User: I want to understand a binding surface made of helices and a short loop, dotted with charged and aromatic side chains. It belongs to the SCP domain-containing protein from Asparagus officinalis, and the binder covering it is a minibinder of 74 residues.

Target sequence: MAYSSHLALALALLLMTIQLTTAHYSRKDFVDAHNAARKKVGVNPVKWDSELESYAKDYAKKQMGNCKPISYSHGDYGENIFWGKHDRYDEWDVVHSWTSEKKYYHYKDNSCDHGKECGHYKQVVWGKTKKIGCAYKKCDGGAIYVVCEYYPKGNVEGEWPY

Starting binder sequence: RKFTYEERKRRSDELLKSRGYAPDSSMAKQFASAVRLFGEGNPDDEPIIESLFESINDDLLSDEDREFLRDLIQ

Predicted structure:
């Protein structure tokens, strides 16, 4: 009588194990990666927020094809986007793709090297930002799209991140 | 090329642990990511790898320690 219950549970546990070994995005790792970078510049840590996560999920779902060209939602949140050609980047890789811009950033006058972008780095370390929420989508051709939402938004004209 | 991924990871974990970094610490996780990406050999990852390596610049690591770690990922 319970043969299907035990088999079904065993199959479900096996399938969950397979899925857990292929999933590599967690709320904790996104928060920890941000807070490692924020600690280096002396700003308060961020916390995960489910409303920002839901916004990120909804926006990620709208991406089509291979998720290029990259477009931003233009909402009331700060927003960082990562696109990888293959699904092989973890949260630390994604956040470091954004903080790699630090080498182009000049704190003294809040400027960025000519022809470069610094806005992703500045948002990661934006001192007034208190909350984050992130999501991803597996895109056509094996690409990966990751979006993080930030509140309060950073990159406010004329303001320093820290 | 000098070492396999497993050997790079083992050597870096041993050094970091000997300097007081727990295996689940941000320091250990960041370098583990750099080792993994380096071993995969995609040149597009170089800015990520360099940023991960820059994050291991800490008071508990000597210049010799950092040189040893850099040799593992170049």
């Amino acid at each position: 009588m319970a043969y299907s219950s035990h088999l079904a549970l065993a199959l479900a546990l096996l399938l969950m194990t397979i899925q857990l070994t292929t999933a590599h995005y967690s709320r904790k790792d996104f928060v920890d990666a941000h807070n490692a970078a924020r600690k280096k510049v002396g700003v308060n840590p961020v916390k995960w927020d489910s409303e920002l996560e839901s916004y990120a999920k909804d926006y990620a779902k709208k991406q089509m094809g291979n998720c290029k060209p990259i477009s931003y939602s233009h909402g009331d949140y700060g927003e960082n986007i990562f696109w990888g050609k293959h699904d092989r980047y973890d949260e630390w890789d994604v956040v470091h793709s954004w903080t790699s811009e630090k080498k182009y950033y000049h704190y003294k006058d809040n400027s960025c090297d000519h022809g470069k972008e610094c806005g992703h780095y500045k948002q990661v370390v934006w001192g007034k930002t208190k909350k984050i929420g992130c999501a991803y989508k597996k895109c056509d051709g094996g690409a990966i799209y990751v979006v993080c939402e930030y509140y309060p938004k950073g990159n406010v004209e004329g303001e320093w991140p820290y | 090329r000098k070492f396999t991924y497993e050997e790079r990871k083992r050597r870096s974990d041993e050094l970091l642990k000997s300097r007081g970094y727990a295996p689940d610490s941000s320091m250990a996780k960041q370098f583990a990511s750099a080792v993994r990406l380096f071993g995969e050999g995609n040149p597009d990852d170089e800015p990520i790898i360099e940023s991960l390596f820059e994050s291991i610049n800490d008071d508990l690591l000597s210049d010799e320690d950092r040189e040893f770690l850099r040799d593992l990922i170049q």

What does the binder hold on to?

Reply: Mostly a ridge on the target: Arg88, Tyr89 and Asp90 in the loop, then Trp92, Asp93, His96 and their helical neighbours. Target residues Lys28 and Asp29 lie to one side. The binder meets them with its helices 2 and 3. The structures are computed, and each effect reported here is read from a structure prediction model's interface score, not from a measurement.

User: Start with binder Asp45, in helix 3. Gain, loss or no change from Asp45 to Gly?

Reply: Loss, and a large one by prediction. Asp45 forms a salt bridge with target Arg88, and it hydrogen-bonds to and packs against target Tyr89. Glycine has no side chain to do any of this, which probably matters, and the model finds no reliable placement for the mutant. The starting design remains the best so far.

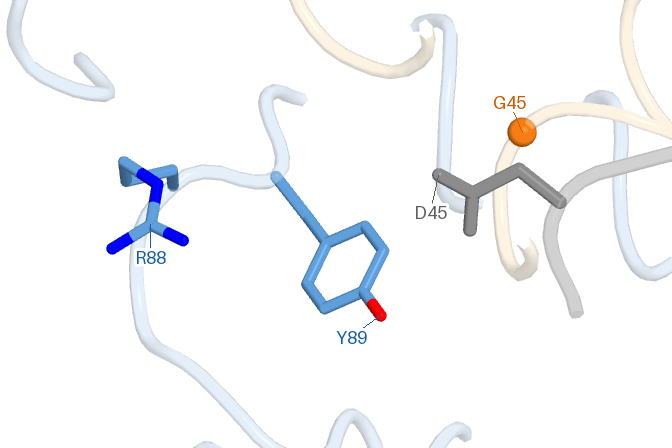
Binder Asp45 to Gly near target Arg88 and Tyr89, with the old side chain in gray, the new residue in orange and the target in blue. Throughout, dashed lines are the polar contacts of just the one model drawn; a bond that most other predictions lack is treated as absent in the text.

User: Now a double mutant in helix 2: Gln30 to Ile with Leu37 to Tyr. Would it leave the binder binding the target any differently from the best design so far?

Reply: Yes, much more weakly, according to the prediction. Gln30 packs on target Trp92 and hydrogen-bonds to His96, while Leu37 packs on Tyr89 and Asp93. Isoleucine cannot make that side-chain hydrogen bond, and tyrosine is bulkier than leucine. Either could be at fault, since the pair is not separated here and the modelled complex is too uncertain to show new contacts. The starting design stays.

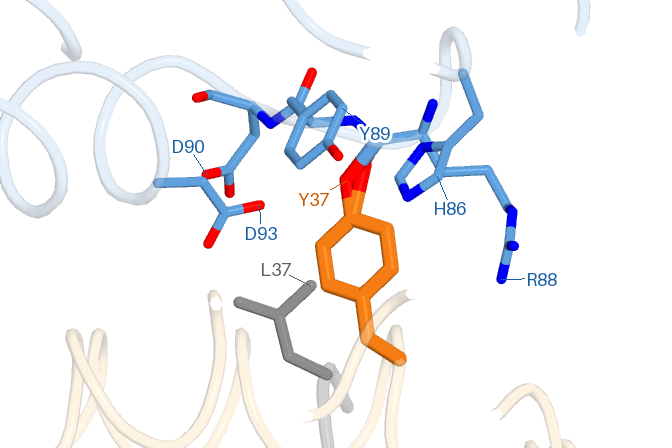
Binder Leu37 to Tyr, shown with target residues His86, Arg88, Tyr89, Asp90 and Asp93.

User: Take position 30 alone, then. Should Gln30 to Phe be considered a gain-of-binding variant?

Reply: No, it is predicted to lose binding, by a clear margin. The binder moves to a different pose, where Phe30 packs on target Met16 and Leu20 and its backbone hydrogen-bonds to Gln19. The old contacts with Trp92 and His96 are gone. Perhaps the greasy ring favors that oily stretch over a site where glutamine can use its polar end. The starting design is kept.

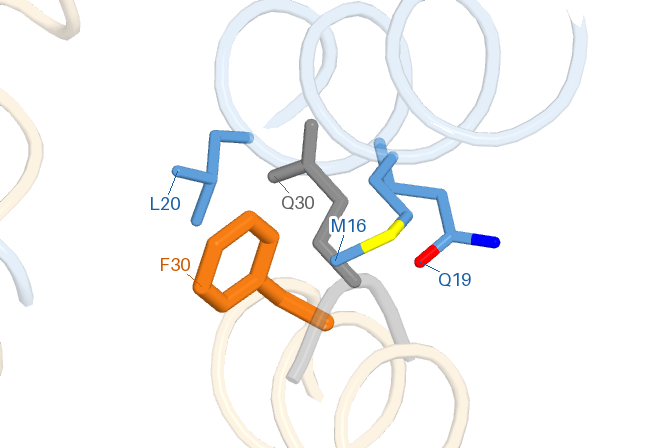
Binder Gln30 to Phe near target Met16, Gln19 and Leu20, with the old binder laid onto the new pose.

User: Back to position 45, with a big side chain this time. How does Asp45 to Trp alter the way the binder recognises the target?

Reply: Recognition worsens greatly in the prediction. Tryptophan is large and aromatic but carries no negative charge, so it cannot replace the salt bridge to target Arg88. That lack is shared with glycine and is a likely reason why both fail. Again no dependable pose emerges, and Asp45 stays.

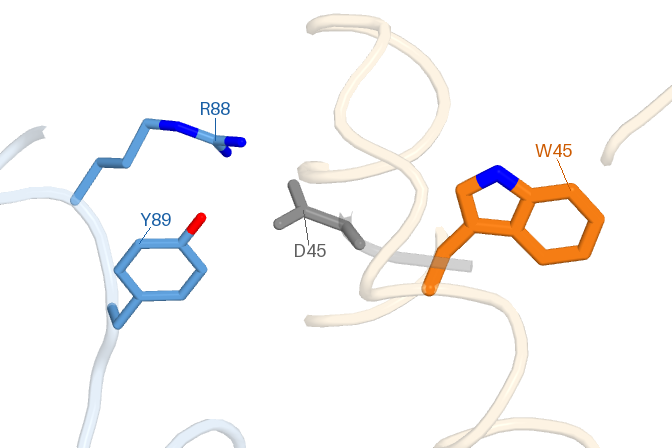
Binder Asp45 to Trp beside target Arg88 and Tyr89, with the variant laid onto the earlier design's pose.

User: Gain, loss or no change from Leu37 to Arg, made on its own?

Reply: A large predicted loss. Leu37 offers a compact, greasy surface to target Tyr89 and Asp93. Arginine could in principle attract Asp93, but it is long and charged, and Arg88 is a like charge nearby. That may be why it suits the spot poorly, though without a trustworthy pose this stays a guess. Leu37 is retained.

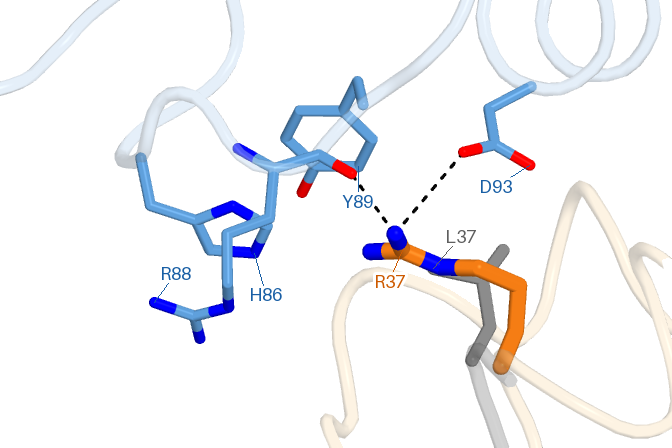
Binder Leu37 to Arg, with target residues His86, Arg88, Tyr89 and Asp93.

User: What about helix 1, with Arg8 to Ala and Ser12 to Lys together? Would this mutant bind the target any differently?

Reply: Yes, more strongly, the model predicts. Neither position touches the target before or after the swaps. Elsewhere, binder Ser33 gains a hydrogen bond to target Asp93, and binder Asp59 gains a salt bridge with Lys40. How helix 1 would cause this is unclear, and the two swaps cannot be credited separately. Both are carried forward in the new best design so far.

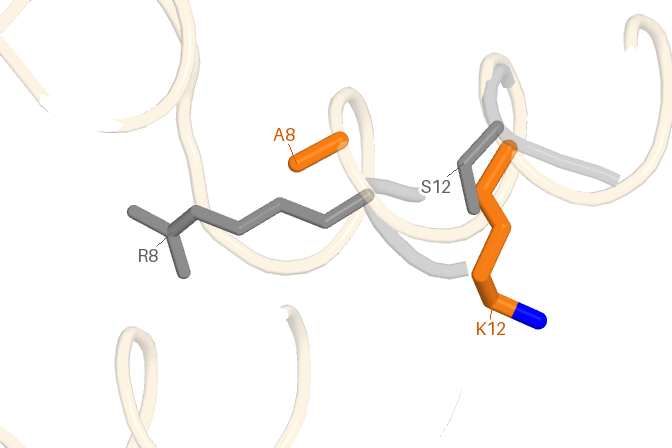
Binder Arg8 to Ala and Ser12 to Lys in helix 1, with no target residue close enough to be drawn.

User: On that design, should Leu52 to Val, in helix 3, be considered a gain-of-binding variant?

Reply: No, it is predicted to lose binding, and heavily. Leu52 packs on target His96, and so does Val52. Valine is smaller, so it may fill the space less well. The model also drops the Ser33 hydrogen bond to Asp90 and the salt bridge between binder Asp59 and target Lys40. Leu52 remains.

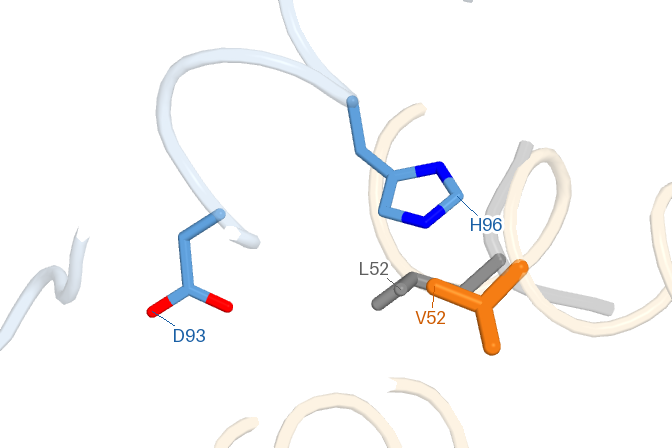
Binder Leu52 to Val near target Asp93 and His96.

User: How does a helix 2 pair, Lys29 to Gly with Ser33 to Arg, alter the way the binder recognises the target?

Reply: Recognition worsens sharply, again as a prediction. Binder Lys29 pairs with target Asp29 and packs on Trp92; glycine gives up both side-chain roles. Ser33 hydrogen-bonds to target Asp90 and Asp93, where arginine brings opposite charge but far more bulk. The blame cannot be divided, and the model is unsure where this mutant sits. Neither swap is kept.

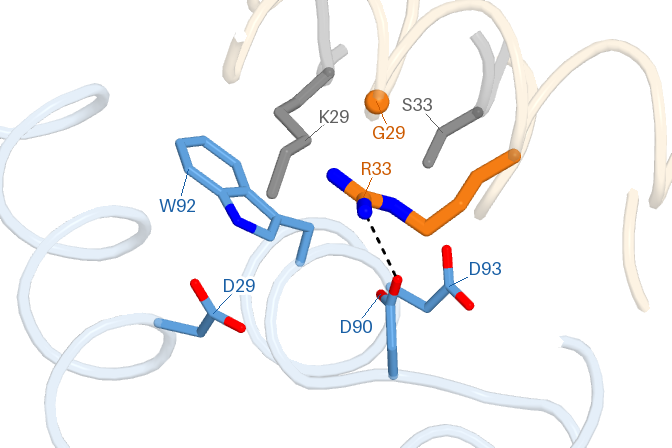
Binder Lys29 to Gly and Ser33 to Arg, with target residues Asp29, Asp90, Trp92 and Asp93.

User: Gain, loss or no change from Ser51 to Leu, in helix 3?

Reply: Loss, predicted to be large. Ser51 is small and polar: it hydrogen-bonds to target His96 and Thr99 and packs on His96 and Ser100. Leucine is bigger and cannot form side-chain hydrogen bonds, a plausible reason for the drop. The model offers no firm pose to check it against. Ser51 stays.

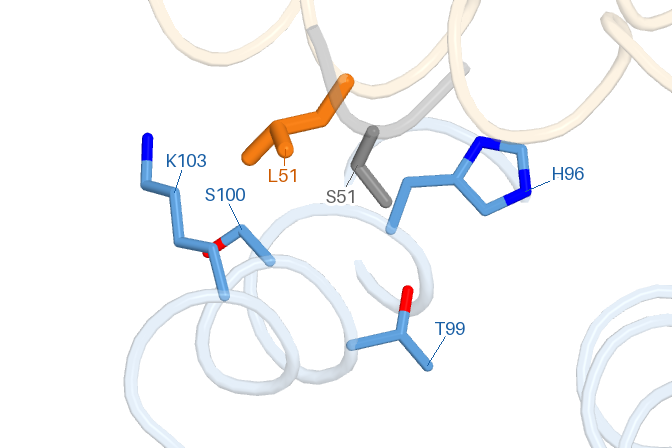
Binder Ser51 to Leu near target His96, Thr99, Ser100 and Lys103.

User: Another pair: Ser26 to Val at the start of helix 2, with Leu52 to His. Does it leave the binder binding any differently from the best design so far?

Reply: Yes, far more weakly by prediction, even though some contacts grow. Val26 still packs on target Trp92, and His52 touches Trp92 and His96 and hydrogen-bonds to Asp93. Meanwhile Ser33 loses its own bond to Asp93, and binder Lys29 now sits close to the like-charged Lys28. These contacts do not settle why the loss is so large, or which swap drives it. Both are dropped.

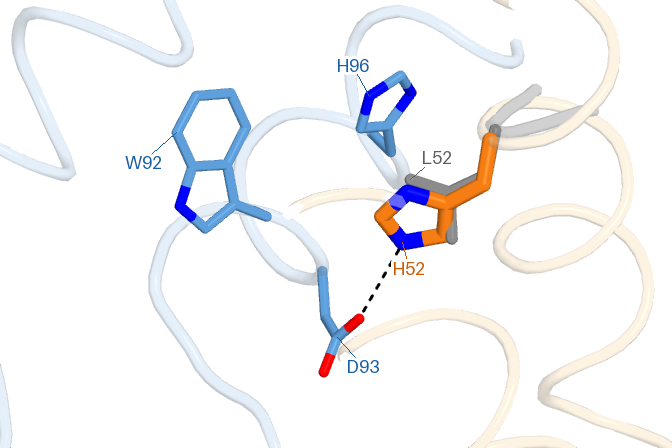
Binder Leu52 to His, with target residues Trp92, Asp93 and His96.

User: Far from there, in helix 4, should Ile73 to Met be considered a gain-of-binding variant?

Reply: Yes, it is predicted to gain binding, by a large margin. Yet neither isoleucine nor methionine touches the target, and no contact elsewhere is seen to change. The contacts therefore give no explanation. Met73 joins Ala8 and Lys12 in the best design so far.

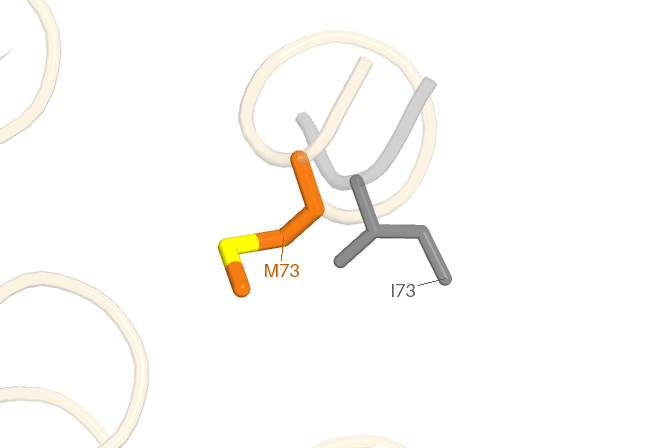
Binder Ile73 to Met in helix 4, with no target residue close enough to be drawn.

User: How does Lys29 to Phe, alone, alter the way the binder recognises the target?

Reply: Recognition worsens greatly in the model. Phe29 still packs on target Trp92, but an uncharged ring cannot keep the salt bridge with Asp29, which probably contributes to the loss. Binder Asp59 also lets go of target Lys40. New contacts appear, a salt bridge from binder Asp44 to Lys85 and a backbone hydrogen bond from Ser51 to His96, but they do not rescue the prediction. Lys29 is kept.

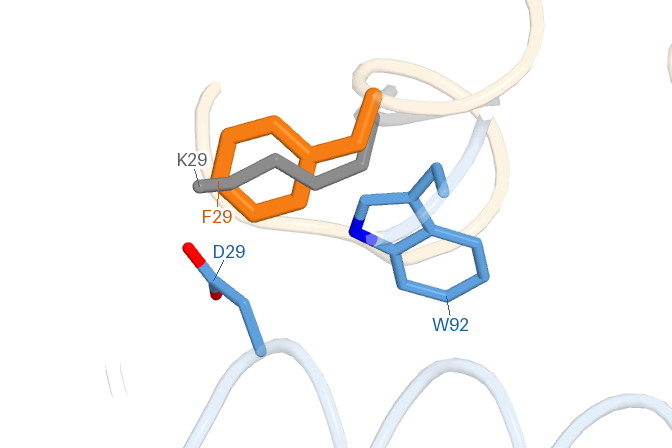
Binder Lys29 to Phe beside target Asp29 and Trp92.

User: Gain, loss or no change from Ser26 to Pro?

Reply: Gain, a clear one by prediction. Ser26 packs only on target Trp92, while Pro26 packs on both Ala36 and Trp92. Binder Asp24, in the loop just before, also picks up a salt bridge with target Lys28. Proline is usually tolerated at the start of a helix, so the added greasy contact may come at little cost. Pro26 is carried forward.

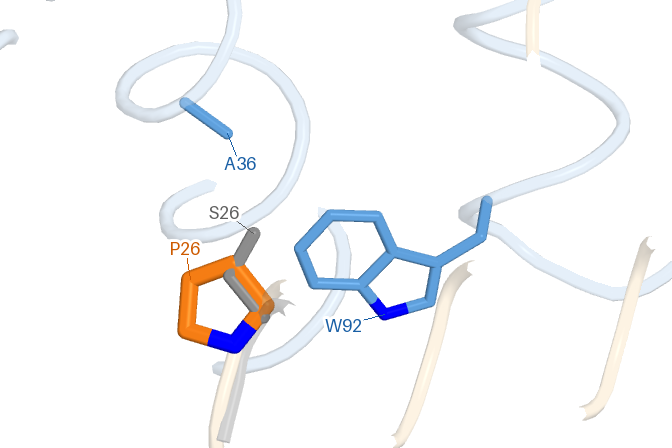
Binder Ser26 to Pro, with target residues Ala36 and Trp92.

User: On this newest design, would Ser33 to Val leave the binder binding the target any differently?

Reply: Yes, much more weakly, the prediction says. Ser33 hydrogen-bonds to target Asp90 and Asp93. Valine is close to it in size but has no polar group, so losing those bonds is the likely problem. No confident placement comes back for the mutant, and Ser33 stays.

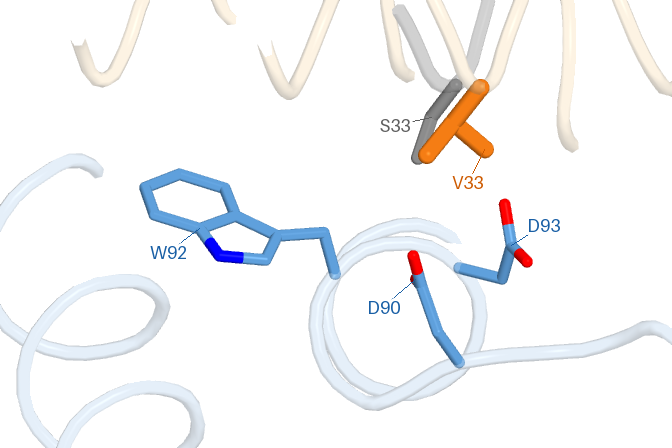
Binder Ser33 to Val near target Asp90, Trp92 and Asp93.

User: Should Ala22 to Pro, in the loop before helix 2, be considered a gain-of-binding variant?

Reply: No, binding is predicted to be neutral. Neither residue touches the target. The salt bridge between binder Asp24 and target Lys28 disappears, yet the overall prediction barely moves, so that contact may matter little. Ala22 is kept, and the best design so far is unchanged.

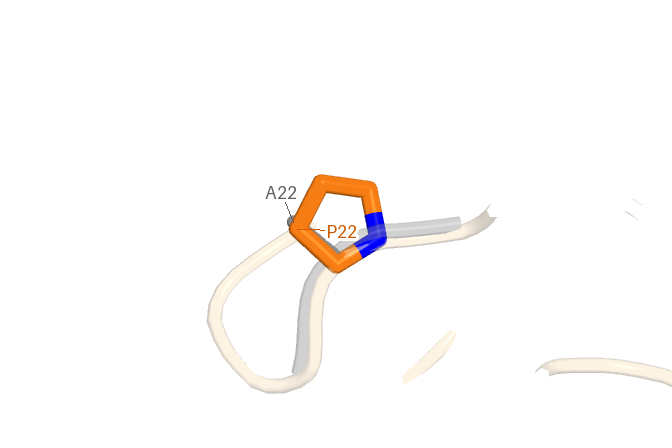
Binder Ala22 to Pro in the loop before helix 2, with no target residue close enough to be drawn.

User: And how does Leu37 to Ile, a swap between greasy residues of equal size, alter recognition?

Reply: Recognition worsens greatly, as predicted. Ile37 packs on target Tyr89 and Asp93, and binder Glu40 now packs on Arg88, so local contact is not lost. What goes is elsewhere: Asp24 to Lys28, Ser33 to Asp93, and Asp59 to Lys40. Isoleucine's different branching may disturb the fit, but the contacts do not prove it. Leu37 stays.

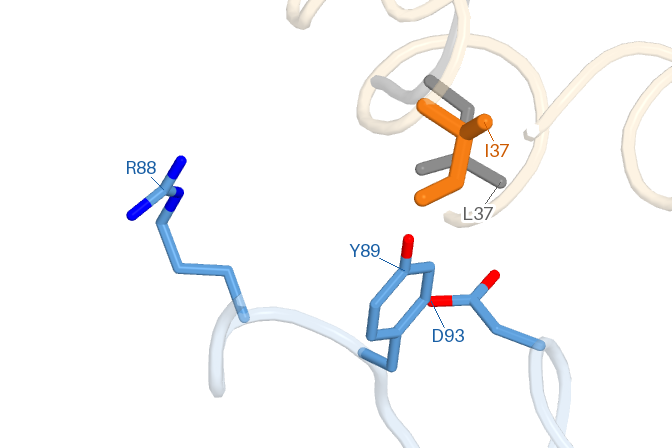
Binder Leu37 to Ile near target Arg88, Tyr89 and Asp93.

User: Which design comes out on top, and what does this target want from a binder?

Reply: The overall best is the start plus Arg8 to Ala, Ser12 to Lys, Ile73 to Met and Ser26 to Pro, and it is predicted to be far better than the start.

Final binder sequence: RKFTYEEAKRRKDELLKSRGYAPDSPMAKQFASAVRLFGEGNPDDEPIIESLFESINDDLLSDEDREFLRDLMQ

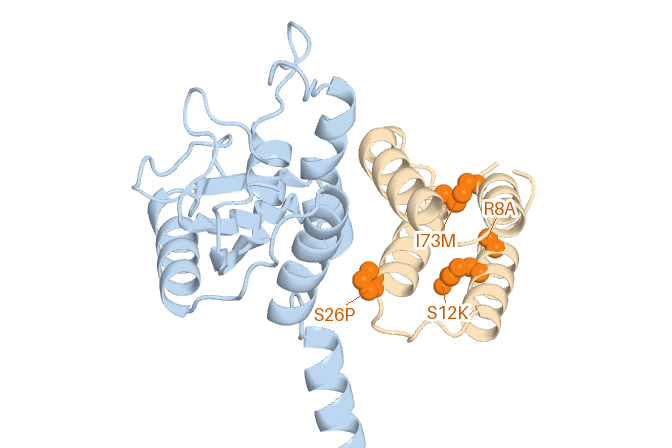
The whole final complex, with the target in pale blue, the binder in pale orange and the side chains that differ from the start as orange spheres.

The predictions favor matching each part of the ridge with its own chemistry. Facing target Arg88 and Tyr89, keep an acid at binder position 45; neither an empty spot nor a large ring replaces it. Near Asp90 and Asp93, keep a small polar serine at 33. Position 29 favors lysine, which can pair with target Asp29 while lying on Trp92. Position 30 favors glutamine, which reaches Trp92 and His96; phenylalanine there goes with a shifted pose.

Leucine is favored at 37 and 52, where even modest changes to isoleucine or valine are costly. A small polar serine suits 51, beside His96 and Thr99. At 26, proline against Ala36 and Trp92 looks best. Arginine at 33, glycine at 29, isoleucine at 30, tyrosine at 37, valine at 26 and histidine at 52 were only seen in pairs, so their separate effects stay open.

Avoid trading charged or hydrogen-bonding side chains for greasy ones in the middle of this interface, and don't assume that added contacts mean stronger predicted binding. Positions away from the target deserve attention too: the helix 1 pair and Met73 are predicted to help, for reasons the contacts leave unexplained.